# Point mutants of a nanobody designed against a FliN-like domain protein

The target is a flagellar motor switch protein FliN-like C-terminal domain-containing protein from Bacteroidota.

Target sequence: MSGSGGGEYVPPQRAKFDCETSQIITILSSIDLVVLKKLSVENILEIEIGKNEALIVLNADGEIIGSIVHPSTADIIECIKIGNHYEAEIIEINYPACKVKIKRS

Starting nanobody, numbered sequentially rather than by an antibody scheme: EVQLVESGGGLVQPGGSLRLSCAASGFDFDLRYMSWVRQAPGKGLEWVATINPYTLSTDYVDSVKGRFTISRDNAKKSLYLQMNSLRAEDTAVYYCARTMRPGNPVAYRGQGTLVTVSS

The predicted pose of the binder on its target:
Amino acid sequence: MSGSGGGEYVPPQRAKFDCETSQIITILSSIDLVVLKKLSVENILEIEIGKNEALIVLNADGEIIGSIVHPSTADIIECIKIGNHYEAEIIEINYPACKVKIKRS
Amino acid sequence: EVQLVESGGGLVQPGGSLRLSCAASGFDFDLRYMSWVRQAPGKGLEWVATINPYTLSTDYVDSVKGRFTISRDNAKKSLYLQMNSLRAEDTAVYYCARTMRPGNPVAYRGQGTLVTVSS
């Protein structure tokens, strides 16, 4: 709750994450900087569920680049478990940061 | 290092059966969608079957439905393909693949095992 303003609480208006159509832009967490140096904007990365239900991001060679930590992480995980696949497109690299767009692939 | 080693291929008559095995190591097998793909002589790779590691649901290319069964044993880190009622057109090199779904590029596969269906 964002605090009370003296009126009635207004619940969140956002739609729930849609496995097929929702897209997310985020900065990767826990980045492997050696692997990042091999990558460029517009590269397409794979998203998988790792240990402890972490979302991990991998390059074409299967090397882990980093992870996704986002409010929608749990939703993406549930979508993957029921058969959806996701990719992360690199949209910006400001070394050592890497911004990606996540969408169903 | 990721390793996938296929076995169980051979020469079999039409109508016969074979069971393919794939030993996996070097990755979290229990968490991965696994598939069988095949390559007939002179042709490209064709997706055959996939198994969901979370629900264990399976999916197959139409030409093998009712004849082939994909399964996995997470304790043995192994993937299997039971092939029944084999036909000449099933002749191919069969690969165990670490892939996410039908139609996606195959990230990793083994060296393959040859299945020849011939009289």

All structures and outcomes here come from computational prediction, and none has been measured in an assay.

(1) The starting nanobody serves as the first template, the best design so far, and Y33H exchanges its CDR1 tyrosine for histidine. The template has no reliably modelled pose, so the contacts of Y33 are unknown. The variant's predicted affinity for the target decreases. Its pose is also uncertain, leaving no contacts to explain the loss, and Y33 stays.

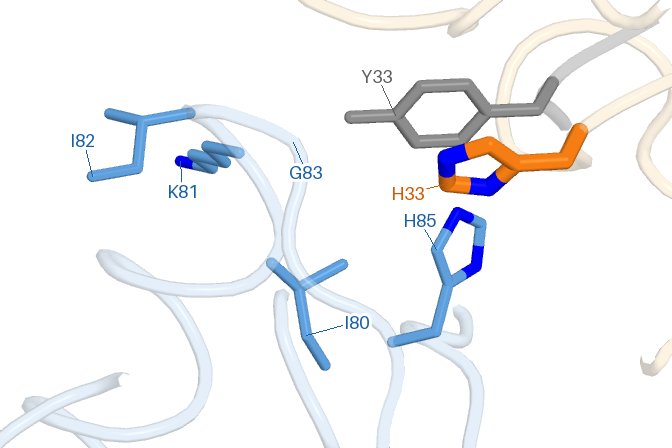
Y33H near target I80, K81, I82 and H85, with the old side chain gray, the new one orange and the target's residues blue. Here and below, any dashes link polar atoms that lie close in one sampled model; the text counts only contacts that most of the models share.

(2) Y54V replaces a CDR2 tyrosine, whose partners are likewise unknown, with a small branched side chain. The mutant should bind the target less avidly than the template, according to the prediction. No dependable pose emerges, so a cost from losing the aromatic ring is only a conjecture.

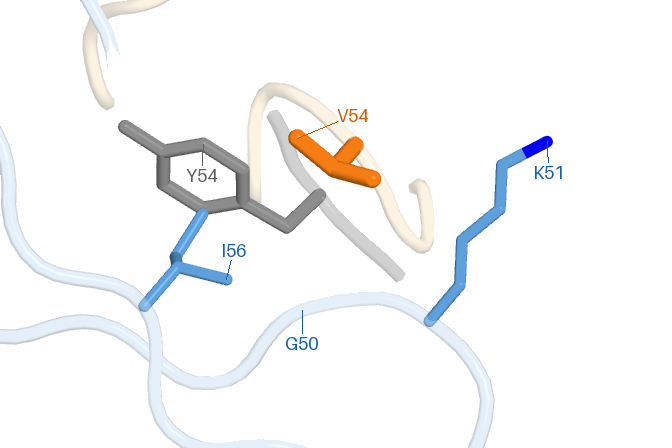
Y54V near target G50, K51 and I56, with the old binder superimposed on the new pose.

(3) Y54R puts a long, positively charged side chain at the same position. Predicted binding goes down. The placement of the nanobody remains unresolved, although the result suggests that charge and reach do not make up for the ring.

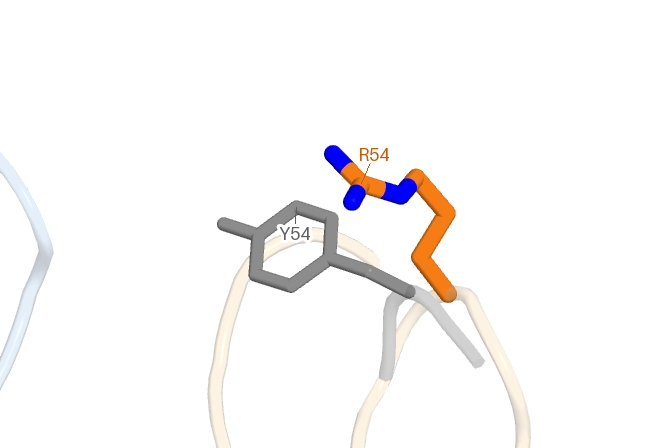
Y54R, with the old binder superimposed on the new pose and no target residue close enough to draw.

(4) R98N exchanges an arginine at the base of CDR3, with no assignable contacts in this template, for a short neutral amide. The variant's computed affinity falls. The positive charge or the length of arginine may matter, but there is no trustworthy pose to show how. R98 is retained.

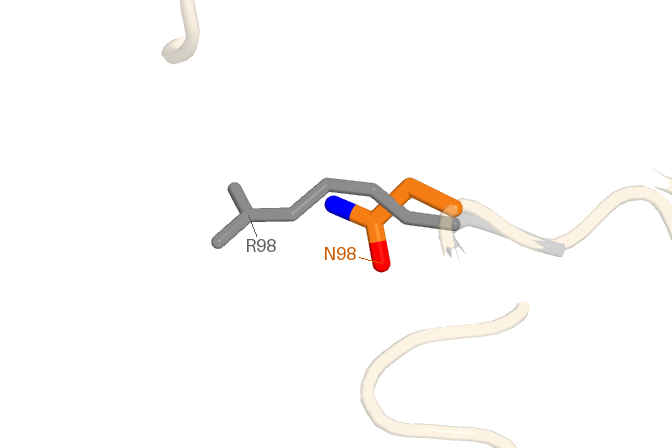
R98N, with the old binder laid over the new pose and no target residue near enough to show.

(5) Y54P replaces the CDR2 tyrosine, still without known partners, with proline. The mutant is expected to bind less avidly than the template. Its contacts cannot be established. Proline removes the aromatic ring and restricts the backbone directly after the binder's P53, and either effect could be responsible.

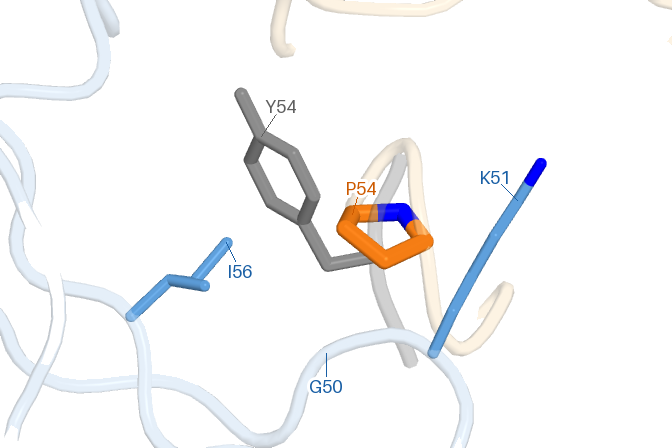
Y54P near target G50, K51 and I56, with the old binder laid over the new pose.

(6) Y54F removes only the hydroxyl from the same tyrosine. Predicted binding goes up, and this mutant becomes the template. The nanobody now adopts a credible pose, with F54 resting against target I49 and K81. Isoleucine and the hydrocarbon stem of lysine offer a nonpolar surface, which probably suits a bare ring better than one whose hydroxyl must shed water on burial.

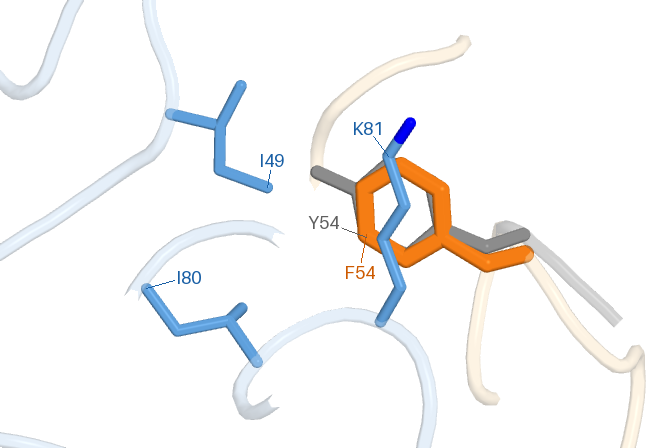
Y54F beside target I49, I80 and K81.

(7) P102L substitutes leucine for a CDR3 proline that makes no consistent contact with the target. The variant's predicted affinity decreases sharply. Its pose becomes uncertain, and no direct contact of the proline accounts for this. In this template, the rigid residue may help hold CDR3 in a useful shape, and the mutation is set aside.

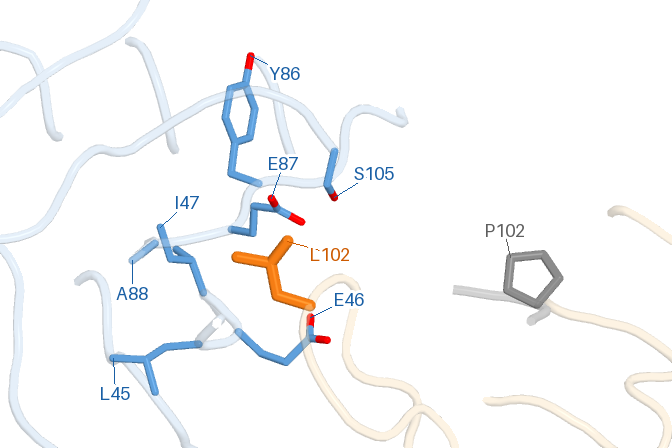
P102L near target L45, E46, I47 and Y86, with the variant superimposed on the template's pose.

(8) F54Q places a polar amide where the binder's ring meets target I49 and K81. The mutant is expected to bind far less avidly than the template. No reliable pose remains. Glutamine is flexible and prefers hydrogen-bonding partners, so it is probably a poor cover for this nonpolar patch.

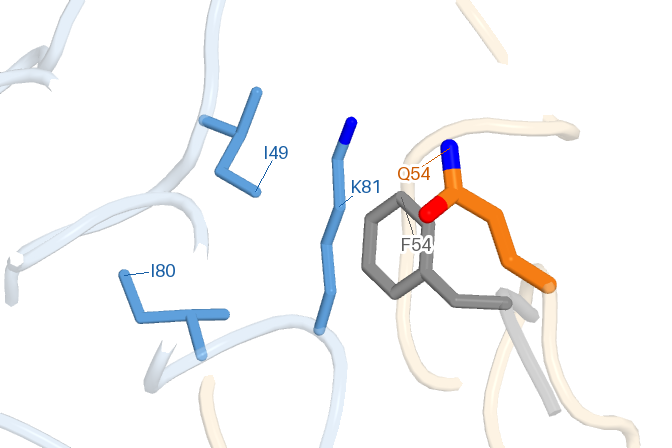
F54Q beside target I49, I80 and K81, with the variant superimposed on the template's pose.

(9) M100R introduces a positive charge in place of the CDR3 methionine that lies against target H85. Modelled binding goes down, and the nanobody can no longer be placed with confidence. Both side chains are long and flexible, but the bulky, strongly hydrated tip of arginine may fit poorly where methionine packs.

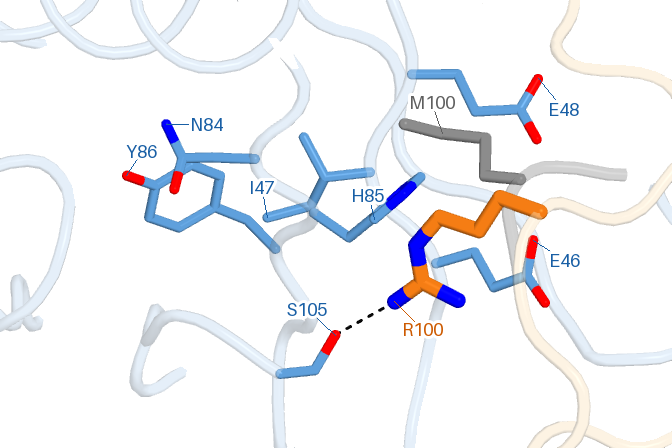
M100R near target E46, E48, H85 and Y86.

(10) M100E gives the same neighbour of target H85 a negative charge. The variant's computed affinity drops steeply, again without a dependable pose. Since both charges are disfavoured, the position seems to prefer a neutral side chain. Repulsion from target E46 and E48 could explain the heavier penalty for glutamate.

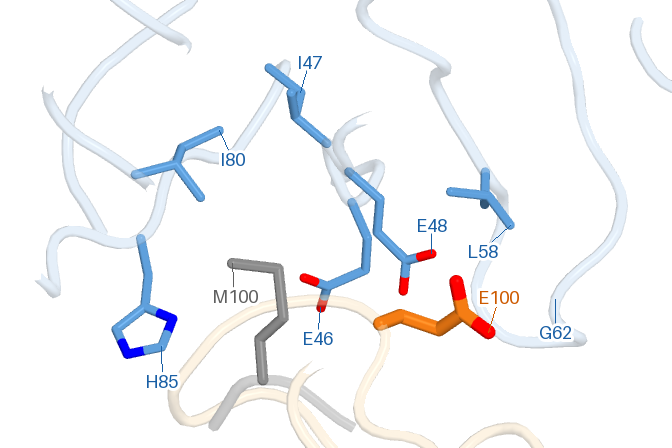
M100E near target E46, E48 and H85, with the variant laid over the template's pose.

(11) A107L enlarges a CDR3 alanine that touches target D61. The mutant is predicted to bind more avidly than the template, and Y54F/A107L is carried forward. L107 reaches both D61 and G62 of the target loop, and the pose shifts. Binder Y33 gains a hydrogen bond to target H85, while binder F54 and T55 gain contacts with target I80 and I82, respectively. In exchange, binder R32 stops packing against target E48, and binder Y33 and N52 lose their respective hydrogen bonds to the target backbone at I80 and K81. Leucine plausibly covers backbone left accessible by the glycine, although the benefit may also come from the wider rearrangement.

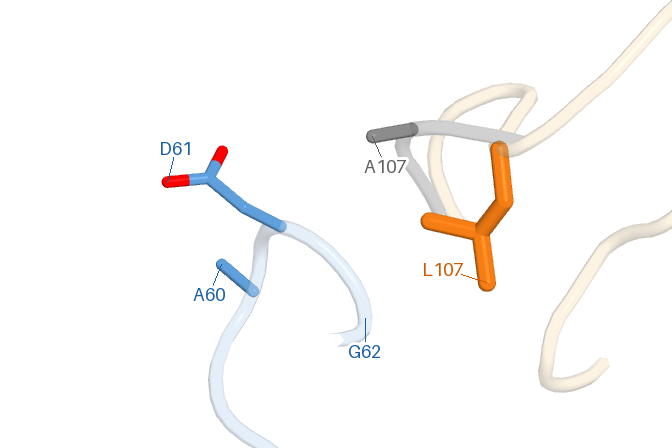
A107L beside target A60, D61 and G62.

(12) Y33E replaces the CDR1 tyrosine that now both leans on target H85 and forms a hydrogen bond with it. Predicted binding goes down sharply, and the pose is no longer well defined. Glutamate can accept hydrogen bonds, but it probably lacks the reach and broad surface that tyrosine offers the histidine.

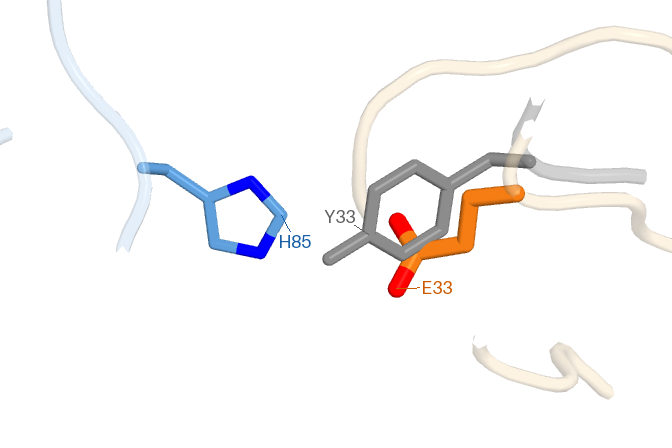
Y33E beside target H85.

(13) L31V shortens a CDR1 leucine that sits against target I49. The variant's predicted affinity decreases greatly, and its contacts cannot be assigned. Both residues are hydrophobic, which points to shape as the cause: valine branches closer to the backbone and may fall short of the isoleucine or alter the loop.

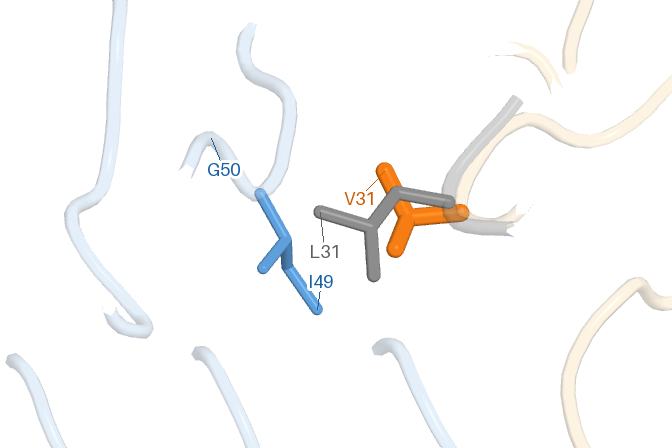
L31V beside target I49 and G50.

(14) L107E puts a carboxylate in place of the binder leucine that covers target D61 and G62. The mutant is expected to bind much less avidly than the template. No convincing pose is found. A negative charge beside target D61 would likely be repelled, whereas alanine and leucine can approach without that cost.

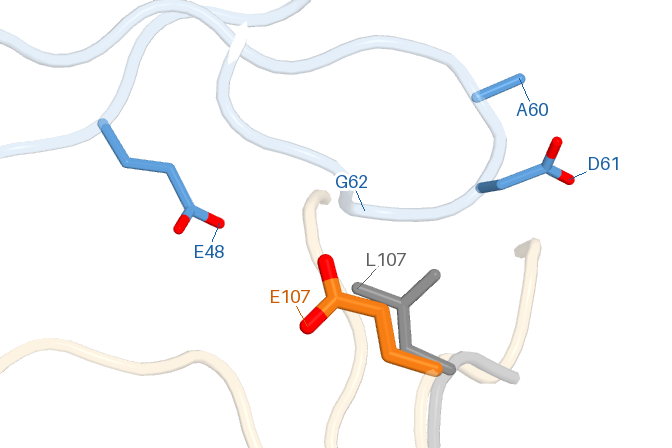
L107E near target E48, A60, D61 and G62, with the variant superimposed on the template's pose.

(15) F54T exchanges the CDR2 ring, now in contact with target I49, I80 and K81, for threonine. Computed binding falls a long way, and the placement of the nanobody becomes unreliable. A small, partly polar side chain presumably cannot span the gap between the target strand bearing I49 and the helix bearing I80 and K81.

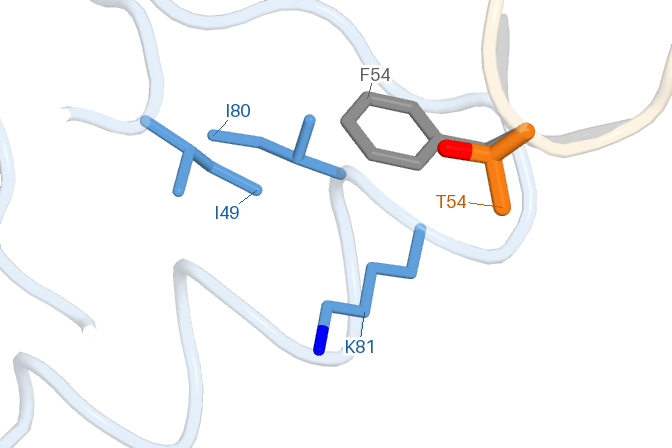
F54T beside target I49, I80 and K81, with the variant laid over the template's pose.

(16) M100V shortens the CDR3 methionine, which in the current template touches target E46 and A60. The variant's modelled affinity decreases, so M100 stays. V100 keeps the contact with target E46 but meets E48 instead of A60. Binder R32 also packs against target E48 and binder P102 against target H85, while binder Y33 loses its hydrogen bond to that histidine. The lost bond and shorter reach may outweigh the gains. Taken with the charged substitutions, this suggests a preference for a long, uncharged side chain.

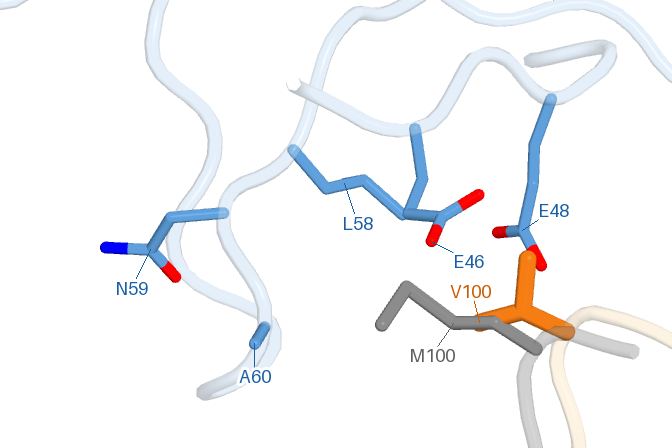
M100V near target E46, E48, L58 and A60.

(17) F54I offers target I49, I80 and K81 a branched aliphatic side chain in place of the ring they contact. The mutant is predicted to bind far less avidly than the template. It has no settled pose. Hydrophobicity alone therefore appears insufficient, and the substitutions at this position are consistent with a need for a flat aromatic face without a polar tip.

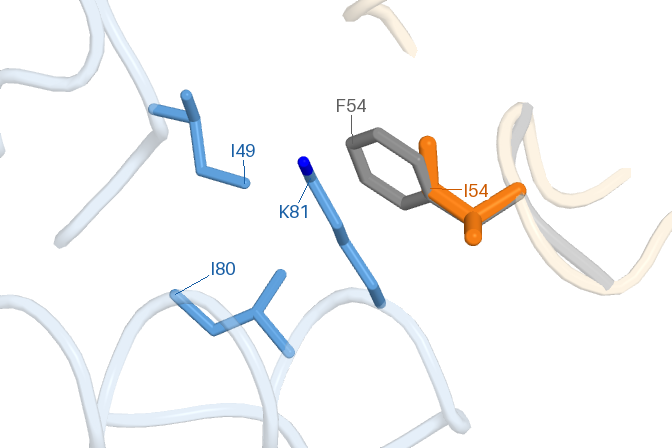
F54I beside target I49, I80 and K81, with the variant superimposed on the template's pose.

(18) L31R replaces the CDR1 leucine on target I49 with a longer, charged residue. Predicted binding goes down steeply, with no pose firm enough to reveal new contacts. Considered alongside L31V, the result suggests that this position depends on both the shape and the nonpolar character of leucine.

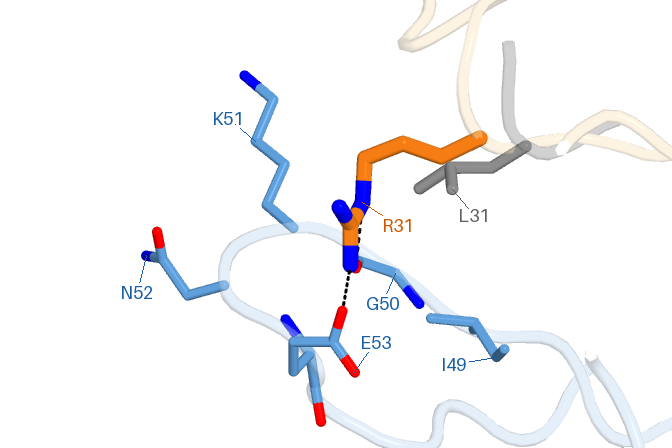
L31R near target I49, G50, K51 and E53.

(19) P102L is now made in the Y54F/A107L template, where the proline only grazes target H85. The variant's predicted affinity increases, and the mutation is kept. L102 has no persistent target contact of its own. Elsewhere, binder P105 gains a contact with target D61, binder M100 leaves target A60, and binder Y33 stops packing against target H85 while keeping its hydrogen bond. These exchanges do not clearly explain the gain, which may arise from a change in CDR3 conformation. The same mutation is strongly disfavoured in mutant 7, which differs only at position 107, so its predicted benefit depends on A107L.

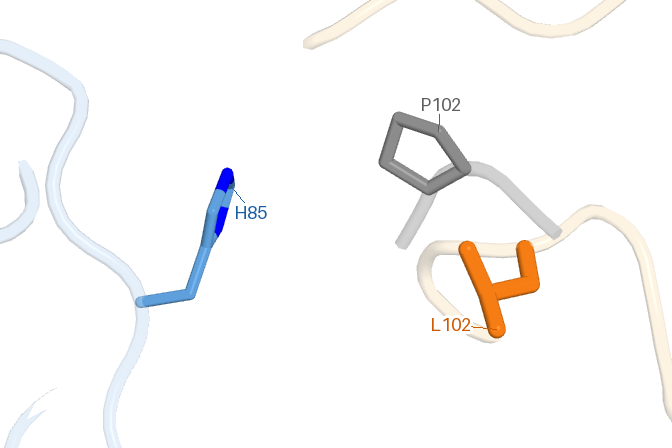
P102L near target H85.

The best design overall is Y54F/P102L/A107L, which is predicted to bind far better than the starting nanobody, with an interface modelled at moderate confidence.

Final sequence: EVQLVESGGGLVQPGGSLRLSCAASGFDFDLRYMSWVRQAPGKGLEWVATINPFTLSTDYVDSVKGRFTISRDNAKKSLYLQMNSLRAEDTAVYYCARTMRLGNPVLYRGQGTLVTVSS

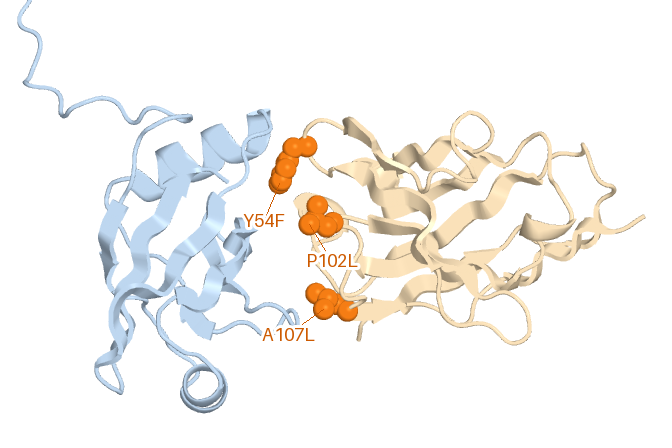
The final complex, with the target pale blue, the binder pale orange and the side chains that differ from the start shown as orange spheres.

The predictions favor a binder that covers the nonpolar surface around target I49 with side chains of particular shapes. Phenylalanine at binder position 54 bridges target I49, I80 and K81, and leucine at position 31 also meets target I49. Binder D28 and T55 extend the contact to target K51 and I82, respectively.

Polar interactions accompany this packing in the final model. Binder R32 and R98 form salt bridges with target E48, and R32 also donates a hydrogen bond to the backbone of target I49, although no mutant tests R32. Tyrosine at binder position 33 supplies a hydrogen bond to target H85.

In CDR3, the predictions favor a long, neutral methionine at position 100 against target E46 and leucine at position 107 over target G62, with binder R101 on target H85 and binder P105 on target D61. Leucine at position 102 is favored alongside L107 but not A107. The changes to avoid in the binder are a nonaromatic residue or a ring hydroxyl at 54, a shorter or charged side chain at 31 or 100, an acid at 107, histidine or glutamate at 33, and asparagine in place of the arginine at 98.